# Minibinder edits against a Sphingomonas response regulator

The target is a response regulator from an unclassified Sphingomonas, or possibly one domain of it.

Target sequence: MHALIIENQFLIATHVEDCLRDLRYKSFDVVETQEASIAAAEEHCPDLITADHKLALGTGVDAIHAICADRNIPFVLITCYPKEVERELPDAKILAKPISSDALSDAVREAVAAVGKTSGSQHADI

Starting binder: QNYESARELVEDIGRELLEENRELGDLYVQYFGESNVDGLSVDEAEEVIESFIRLYYRWKRRRAQ

In silico complex, binder last:
Amino acid sequence: MHALIIENQFLIATHVEDCLRDLRYKSFDVVETQEASIAAAEEHCPDLITADHKLALGTGVDAIHAICADRNIPFVLITCYPKEVERELPDAKILAKPISSDALSDAVREAVAAVGKTSGSQHADI
Amino acid sequence: QNYESARELVEDIGRELLEENRELGDLYVQYFGESNVDGLSVDEAEEVIESFIRLYYRWKRRRAQ
């Protein structure tokens, strides 16, 4: 599985990558801006996106809107202001800074499960 | 060692790190400057700071390999 990590703080990106390796993601793109994230997703469509909302250029919310306009990819947003992001993306899985490994793992599992439900309608076949 | 708020602790540790390990200090200041620490107790802030520092040294060790 391939993950796209949109994060301008490389140490946090490393932390996220390490957690995702434990969840069986083996291929990664790490990018720091909204524009770079769109280009990376076009070159290698991710199975998961994690995004810091505050980027060097643009926002994680805008990056997600652009990448997922025609694709249903699970994502987790990381922010210090989760209530503001909830207003823009009410169904998004949002993780507050500062983050922990356990919280990130739980958020990823929930985001992946949510996409399975929305892709096949709201039937609880799983 | 007796801090009255998480913000006071976070700022004091940041100053110390900038003097002792500039790379860690710069990363620390960036991360905690973009985090909401005012909602943390002093004990919670200590735990988060310790976890961040451990992450840094784990990352440095992996790059040295």

All structures and outcomes here are computed rather than measured, with each effect drawn from comparing predicted interfaces.

## Design 1: Y56M and R62S

The prediction is that Y56M with R62S weakens binding. These edits replace an aromatic ring and a positive charge in binder helix 3. Neither this variant nor the starting binder docks reliably, so contacts cannot explain the drop. The start remains the running best.

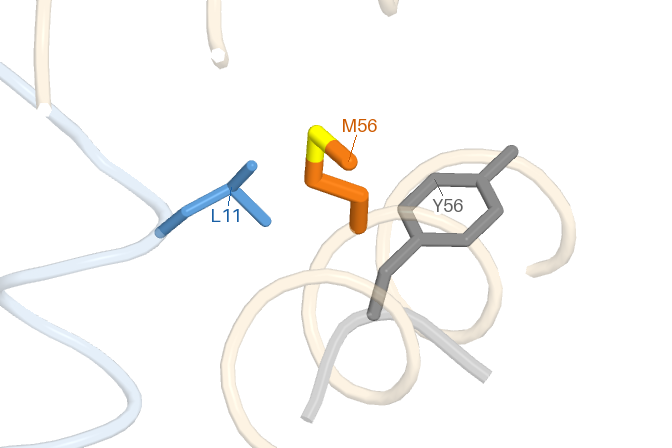
Y56M near target L11, with the old side chain gray, the new one orange and target residues blue. The close-ups each come from a single predicted structure, whose polar contacts are dashed; the text counts only contacts that most of the models share.

## Design 2: Y31N and W59L

Predicted binding by the Y31N/W59L variant trails that of the running best. Aromatic rings in helices 2 and 3 give way to smaller side chains. The binder's placement stays uncertain, and both edits are dropped.

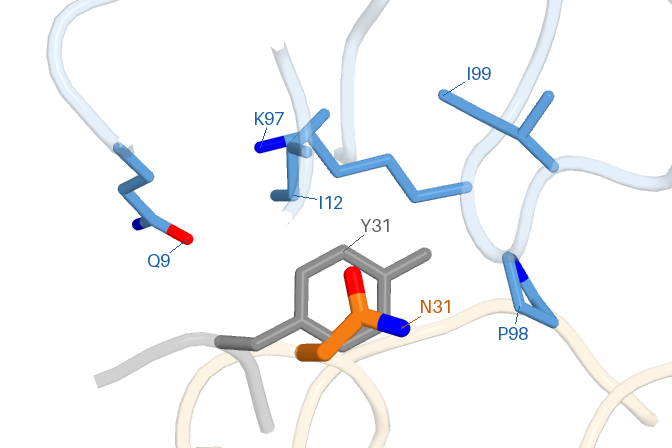
Y31N with target Q9, I12, K97, P98 and I99.

## Design 3: L40V and Y56R

The predicted effect of L40V with Y56R is weaker binding. A nonpolar loop residue shrinks and helix 3 gains a positive charge. With no dependable pose, the cause is unclear. Neither edit is kept.

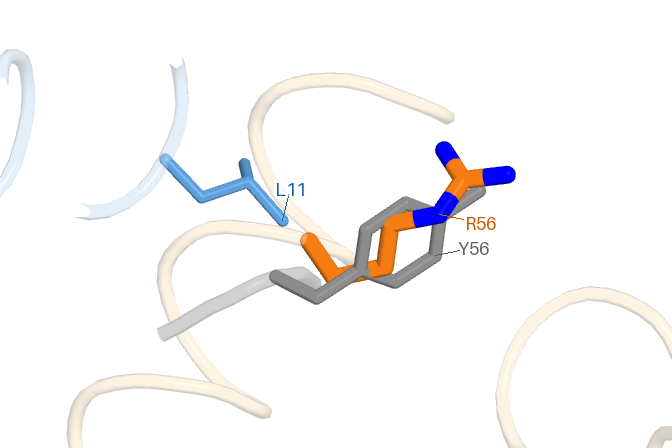
Y56R with target L11.

## Design 4: V48T and Y56M

Introducing V48T and Y56M lowers the binder's predicted affinity. In helix 3, one edit adds a hydroxyl and the other removes a ring, and the docking is still unresolved. Each replacement of binder Y56 so far accompanies a loss, but none is tested alone. The running best stands.

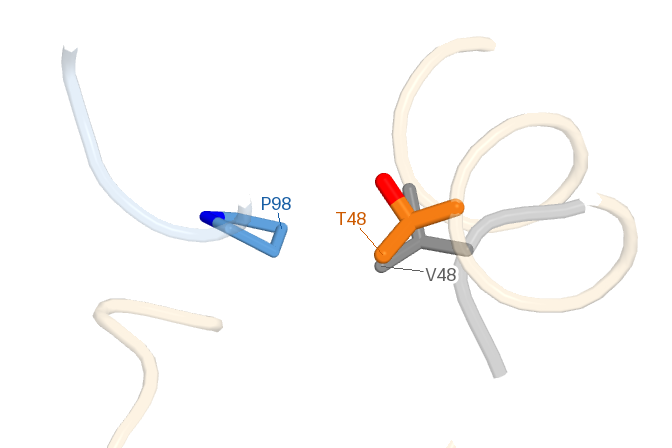
V48T with target P98.

## Design 5: Q30Y and Y31W

Next to the running best, the Q30Y/Y31W variant is expected to bind worse. The added aromatic bulk in helix 2 yields no trustworthy pose to interpret, and the pair is discarded.

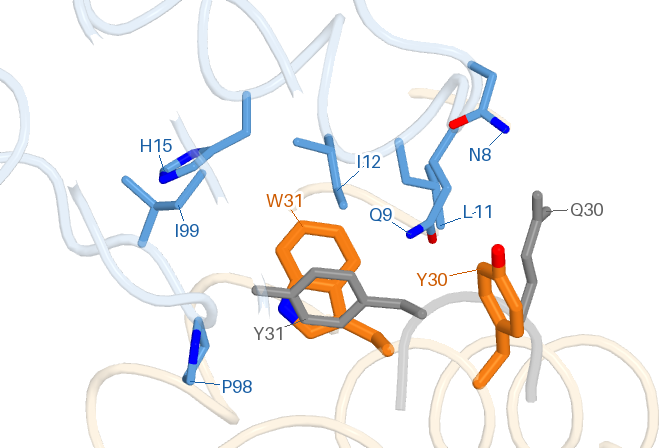
Q30Y and Y31W with target residues including Q9, L11, I12, P98 and I99.

## Design 6: L27F and F52R

The prediction is that L27F with F52R weakens binding. Helix 2 gains a ring, while helix 3 trades one for a charge. Again no contacts can be assigned, and the starting binder stays in place.

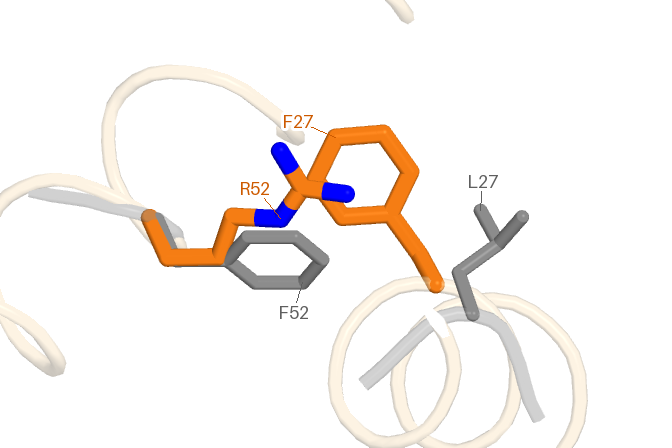
L27F and F52R, with the old binder laid onto the new pose and no target residue near enough to draw.

## Design 7: S51E and F52Y

Predicted binding by the S51E/F52Y variant surpasses that of the running best, and the binder now has a well-defined pose. In helix 3, E51 lies against target H15, S100 and S101, hydrogen bonding to both the backbone and side chain of S101. Binder Y52 rests on target L11 and I12.

Glutamate reaches farther than serine, and its carboxylate suits backbone NH and hydroxyl donors, so it plausibly anchors the helix. The two edits are not separated here, and both are carried forward.

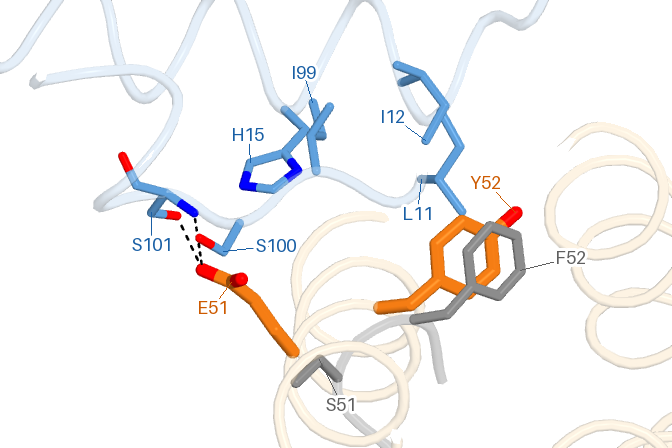
S51E and F52Y with target L11, I12, H15, I99, S100 and S101.

## Design 8: R62A

The expected effect of R62A is that binding gets neither stronger nor weaker. Near the end of helix 3, R62 forms a salt bridge with target D18, whereas alanine makes no lasting contact. The bridge apparently adds little, as is common for charge pairs exposed to water. The running best keeps R62.

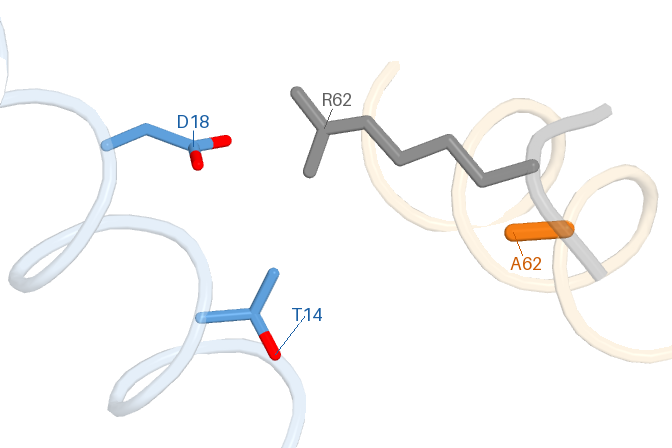
R62A with target T14 and D18.

## Design 9: Y31N and E34Q

Introducing Y31N and E34Q sharply lowers predicted affinity. In helix 2 of the running best, Y31 nestles against target Q9, I12, K97 and P98 and hydrogen bonds to the backbone of I99. Binder E34 hydrogen bonds to target Q9 and forms a salt bridge with K97.

After the edits, the binder no longer docks reliably. Asparagine lacks the ring's reach and glutamine lacks the charge, so either could be responsible. Both are dropped.

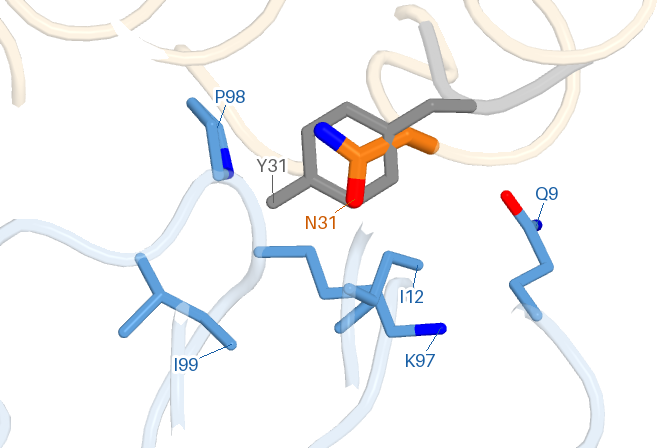
Y31N with target Q9, I12, K97, P98 and I99.

## Design 10: Q30E and L55T

Next to the running best, the Q30E/L55T variant is expected to bind far better. In helix 3, L55 touches target L11 and H15. Threonine keeps those contacts, adds target T14 and hydrogen bonds to H15. In helix 2, Q30 lies against target Q9, which E30 only grazes.

Elsewhere, binder V37 gains contact with target P98, while binder Y52 leaves target I12 and binder W59 leaves target L11. A small side chain with a hydroxyl may suit this partly polar patch better than leucine, though neither edit is tested alone. This becomes the running best.

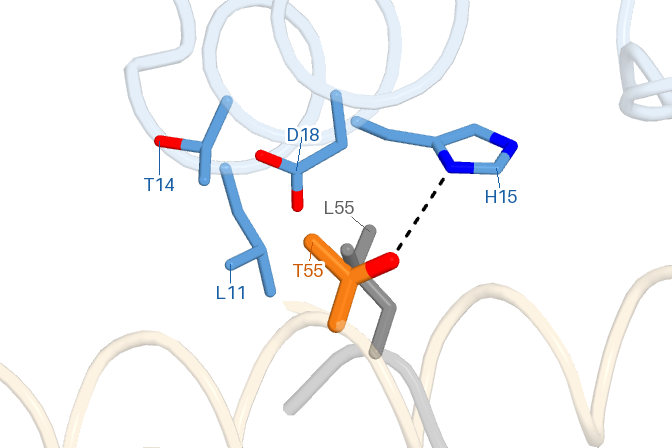
L55T with target L11, T14, H15 and D18.

## Design 11: V48I

The prediction is that V48I leaves binding about the same. In helix 3, V48 sits on target P98 and S100. Isoleucine also reaches I99, and binder L27 picks up target L11. The site seems to have room for the extra carbon without rewarding it, and V48 stays.

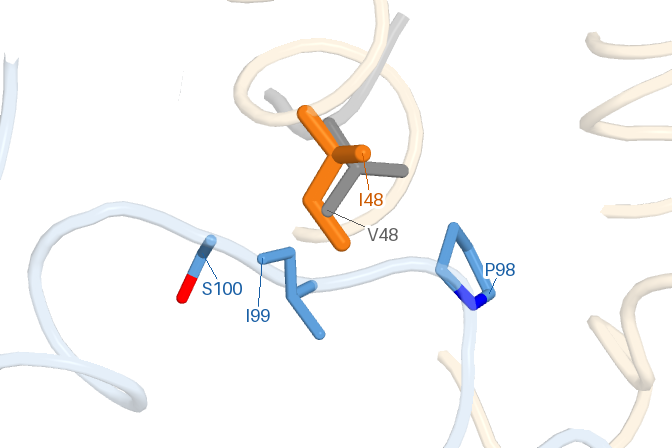
V48I with target P98, I99 and S100.

## Design 12: N36D and E51I

Predicted binding by the N36D/E51I variant falls far behind that of the running best. In the loop, binder D36 keeps the backbone-to-backbone hydrogen bond that N36 makes with target K97. In helix 3, I51 touches only target H15, giving up the S100 contact and the hydrogen bonds to S101.

Binder T55 also loses its hydrogen bond to target H15, and binder V37 leaves target P98, although binder L27 and W59 gain target L11. Losing the polar anchor at position 51 is the likelier cause, but N36D may contribute. Neither is kept.

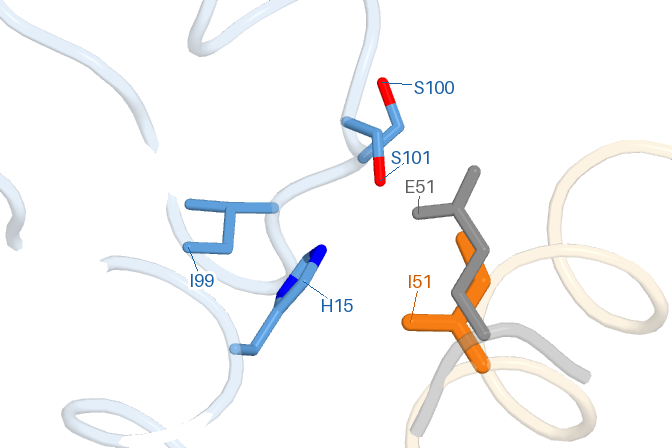
E51I with target H15, I99, S100 and S101.

## Design 13: F32W and N36H

The predicted effect of F32W with N36H is much weaker binding. In helix 2, W32 contacts target P98 just as F32 does. In the loop, H36 retains the backbone bond to target K97, and it also touches target C80 and hydrogen bonds to its backbone.

Binder V48 loses target S100, and binder E47 moves away from the like charge of target D102. The larger rings may shift the binder, but the contacts do not clearly account for so large a drop. The pair is discarded.

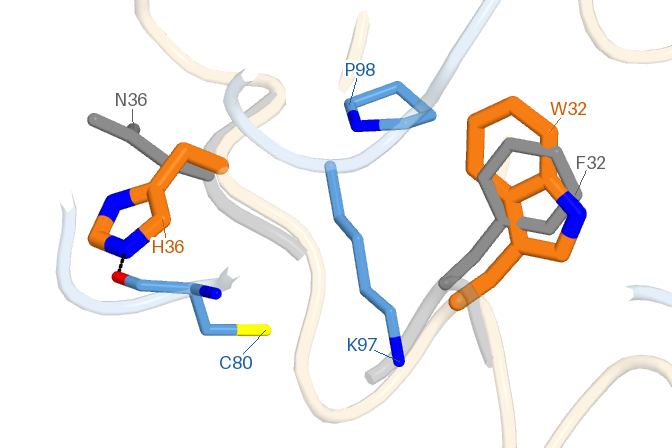
F32W and N36H with target C80, K97 and P98.

## Design 14: E51K

Introducing E51K sharply lowers predicted affinity. Lysine keeps a hydrogen bond to target S101 but loses the one to its backbone, along with the packing against H15, S100 and S101. Binder V37 and V48 lose target P98 and S100 respectively, while binder Y52 regains target I12.

This single edit shows that position 51 matters. Neither lysine nor isoleucine can accept a hydrogen bond from a backbone NH through its side chain, which may explain both results. E51 stays.

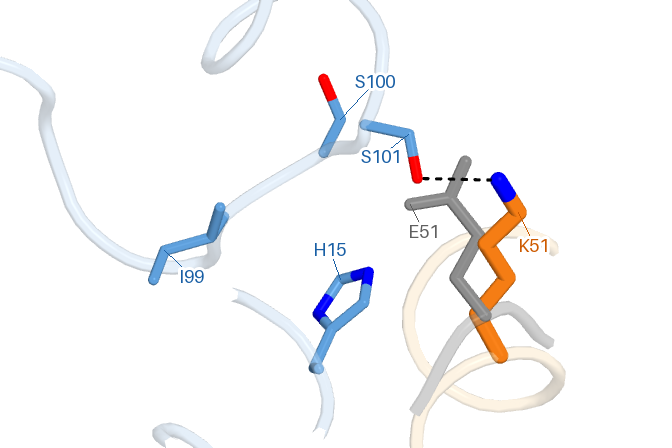
E51K with target H15, I99, S100 and S101.

## Design 15: Y31F

Next to the running best, the Y31F variant is expected to bind worse. The ring still meets target I12, K97 and P98, but without the hydroxyl it cannot hydrogen bond to the I99 backbone. Binder Y52 takes up a bond to that backbone and touches target I12 and H15. Meanwhile, binder E34 loses its salt bridge to target K97, and binder T55 leaves target L11.

The hydroxyl seems to help hold the binder in register, and Y31 is retained.

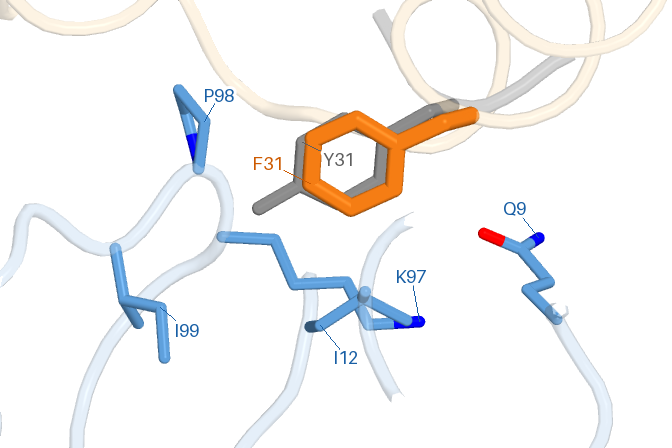
Y31F with target Q9, I12, K97, P98 and I99.

## Design 16: R54E

The prediction is that R54E strengthens binding. Neither arginine nor glutamate at this helix 3 position makes a persistent target contact, so contacts do not explain the gain. Longer-range electrostatics or an effect on the binder's own helix is possible. The edit is kept.

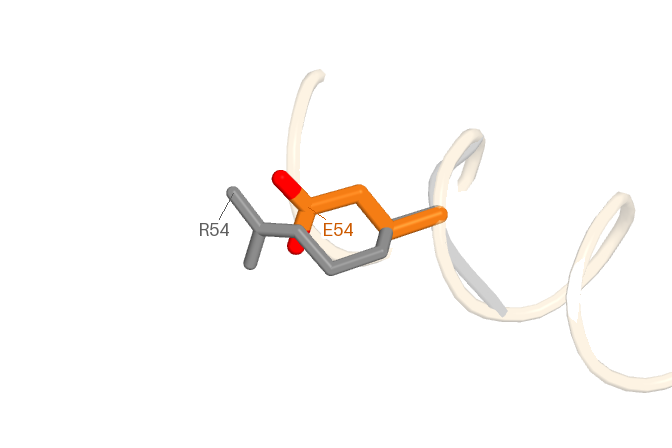
R54E, with no target residue near enough to draw.

## What the target wants

Design 16 is the overall best. It carries Q30E, S51E, F52Y, R54E and L55T, docks confidently and is predicted to bind far better than the start.

Final binder: QNYESARELVEDIGRELLEENRELGDLYVEYFGESNVDGLSVDEAEEVIEEYIETYYRWKRRRAQ

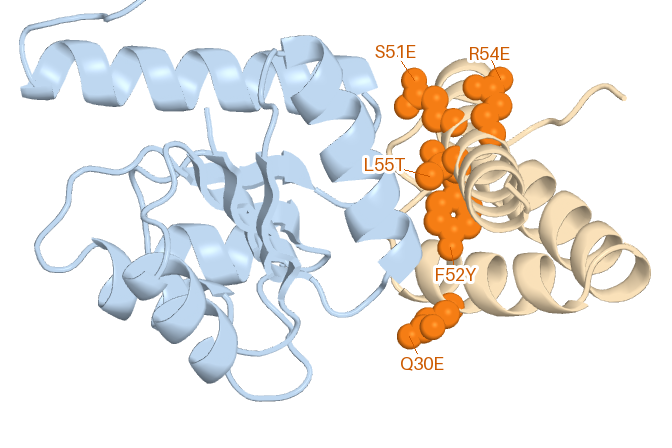
The final complex, with the target pale blue, the binder pale orange and side chains that differ from the start as orange spheres.

The predictions favor hydrogen bonds to the target's I99–S101 loop, flanked by nonpolar packing. The best evidence is for glutamate at binder position 51, bonding to target S101, and tyrosine at 31, bonding to the I99 backbone. Threonine at 55 suits target T14 and H15, and glutamate at 34 pairs with target K97, though both are changed only in paired edits. Glutamate is favored over arginine at 54, for unclear reasons.

Around these, binder F32, V37, L40 and V48 cover target P98. Binder Y52 and Y56 cover target L11, and binder L27 and W59 meet target F10. Position 48 accepts valine or isoleucine, and the salt bridge from R62 appears dispensable.

The predictions argue against a positive or nonpolar side chain at binder position 51, against removing the hydroxyl or ring at 31, and against enlarging 32 and 36 together. Extra contacts alone do not ensure better predicted binding.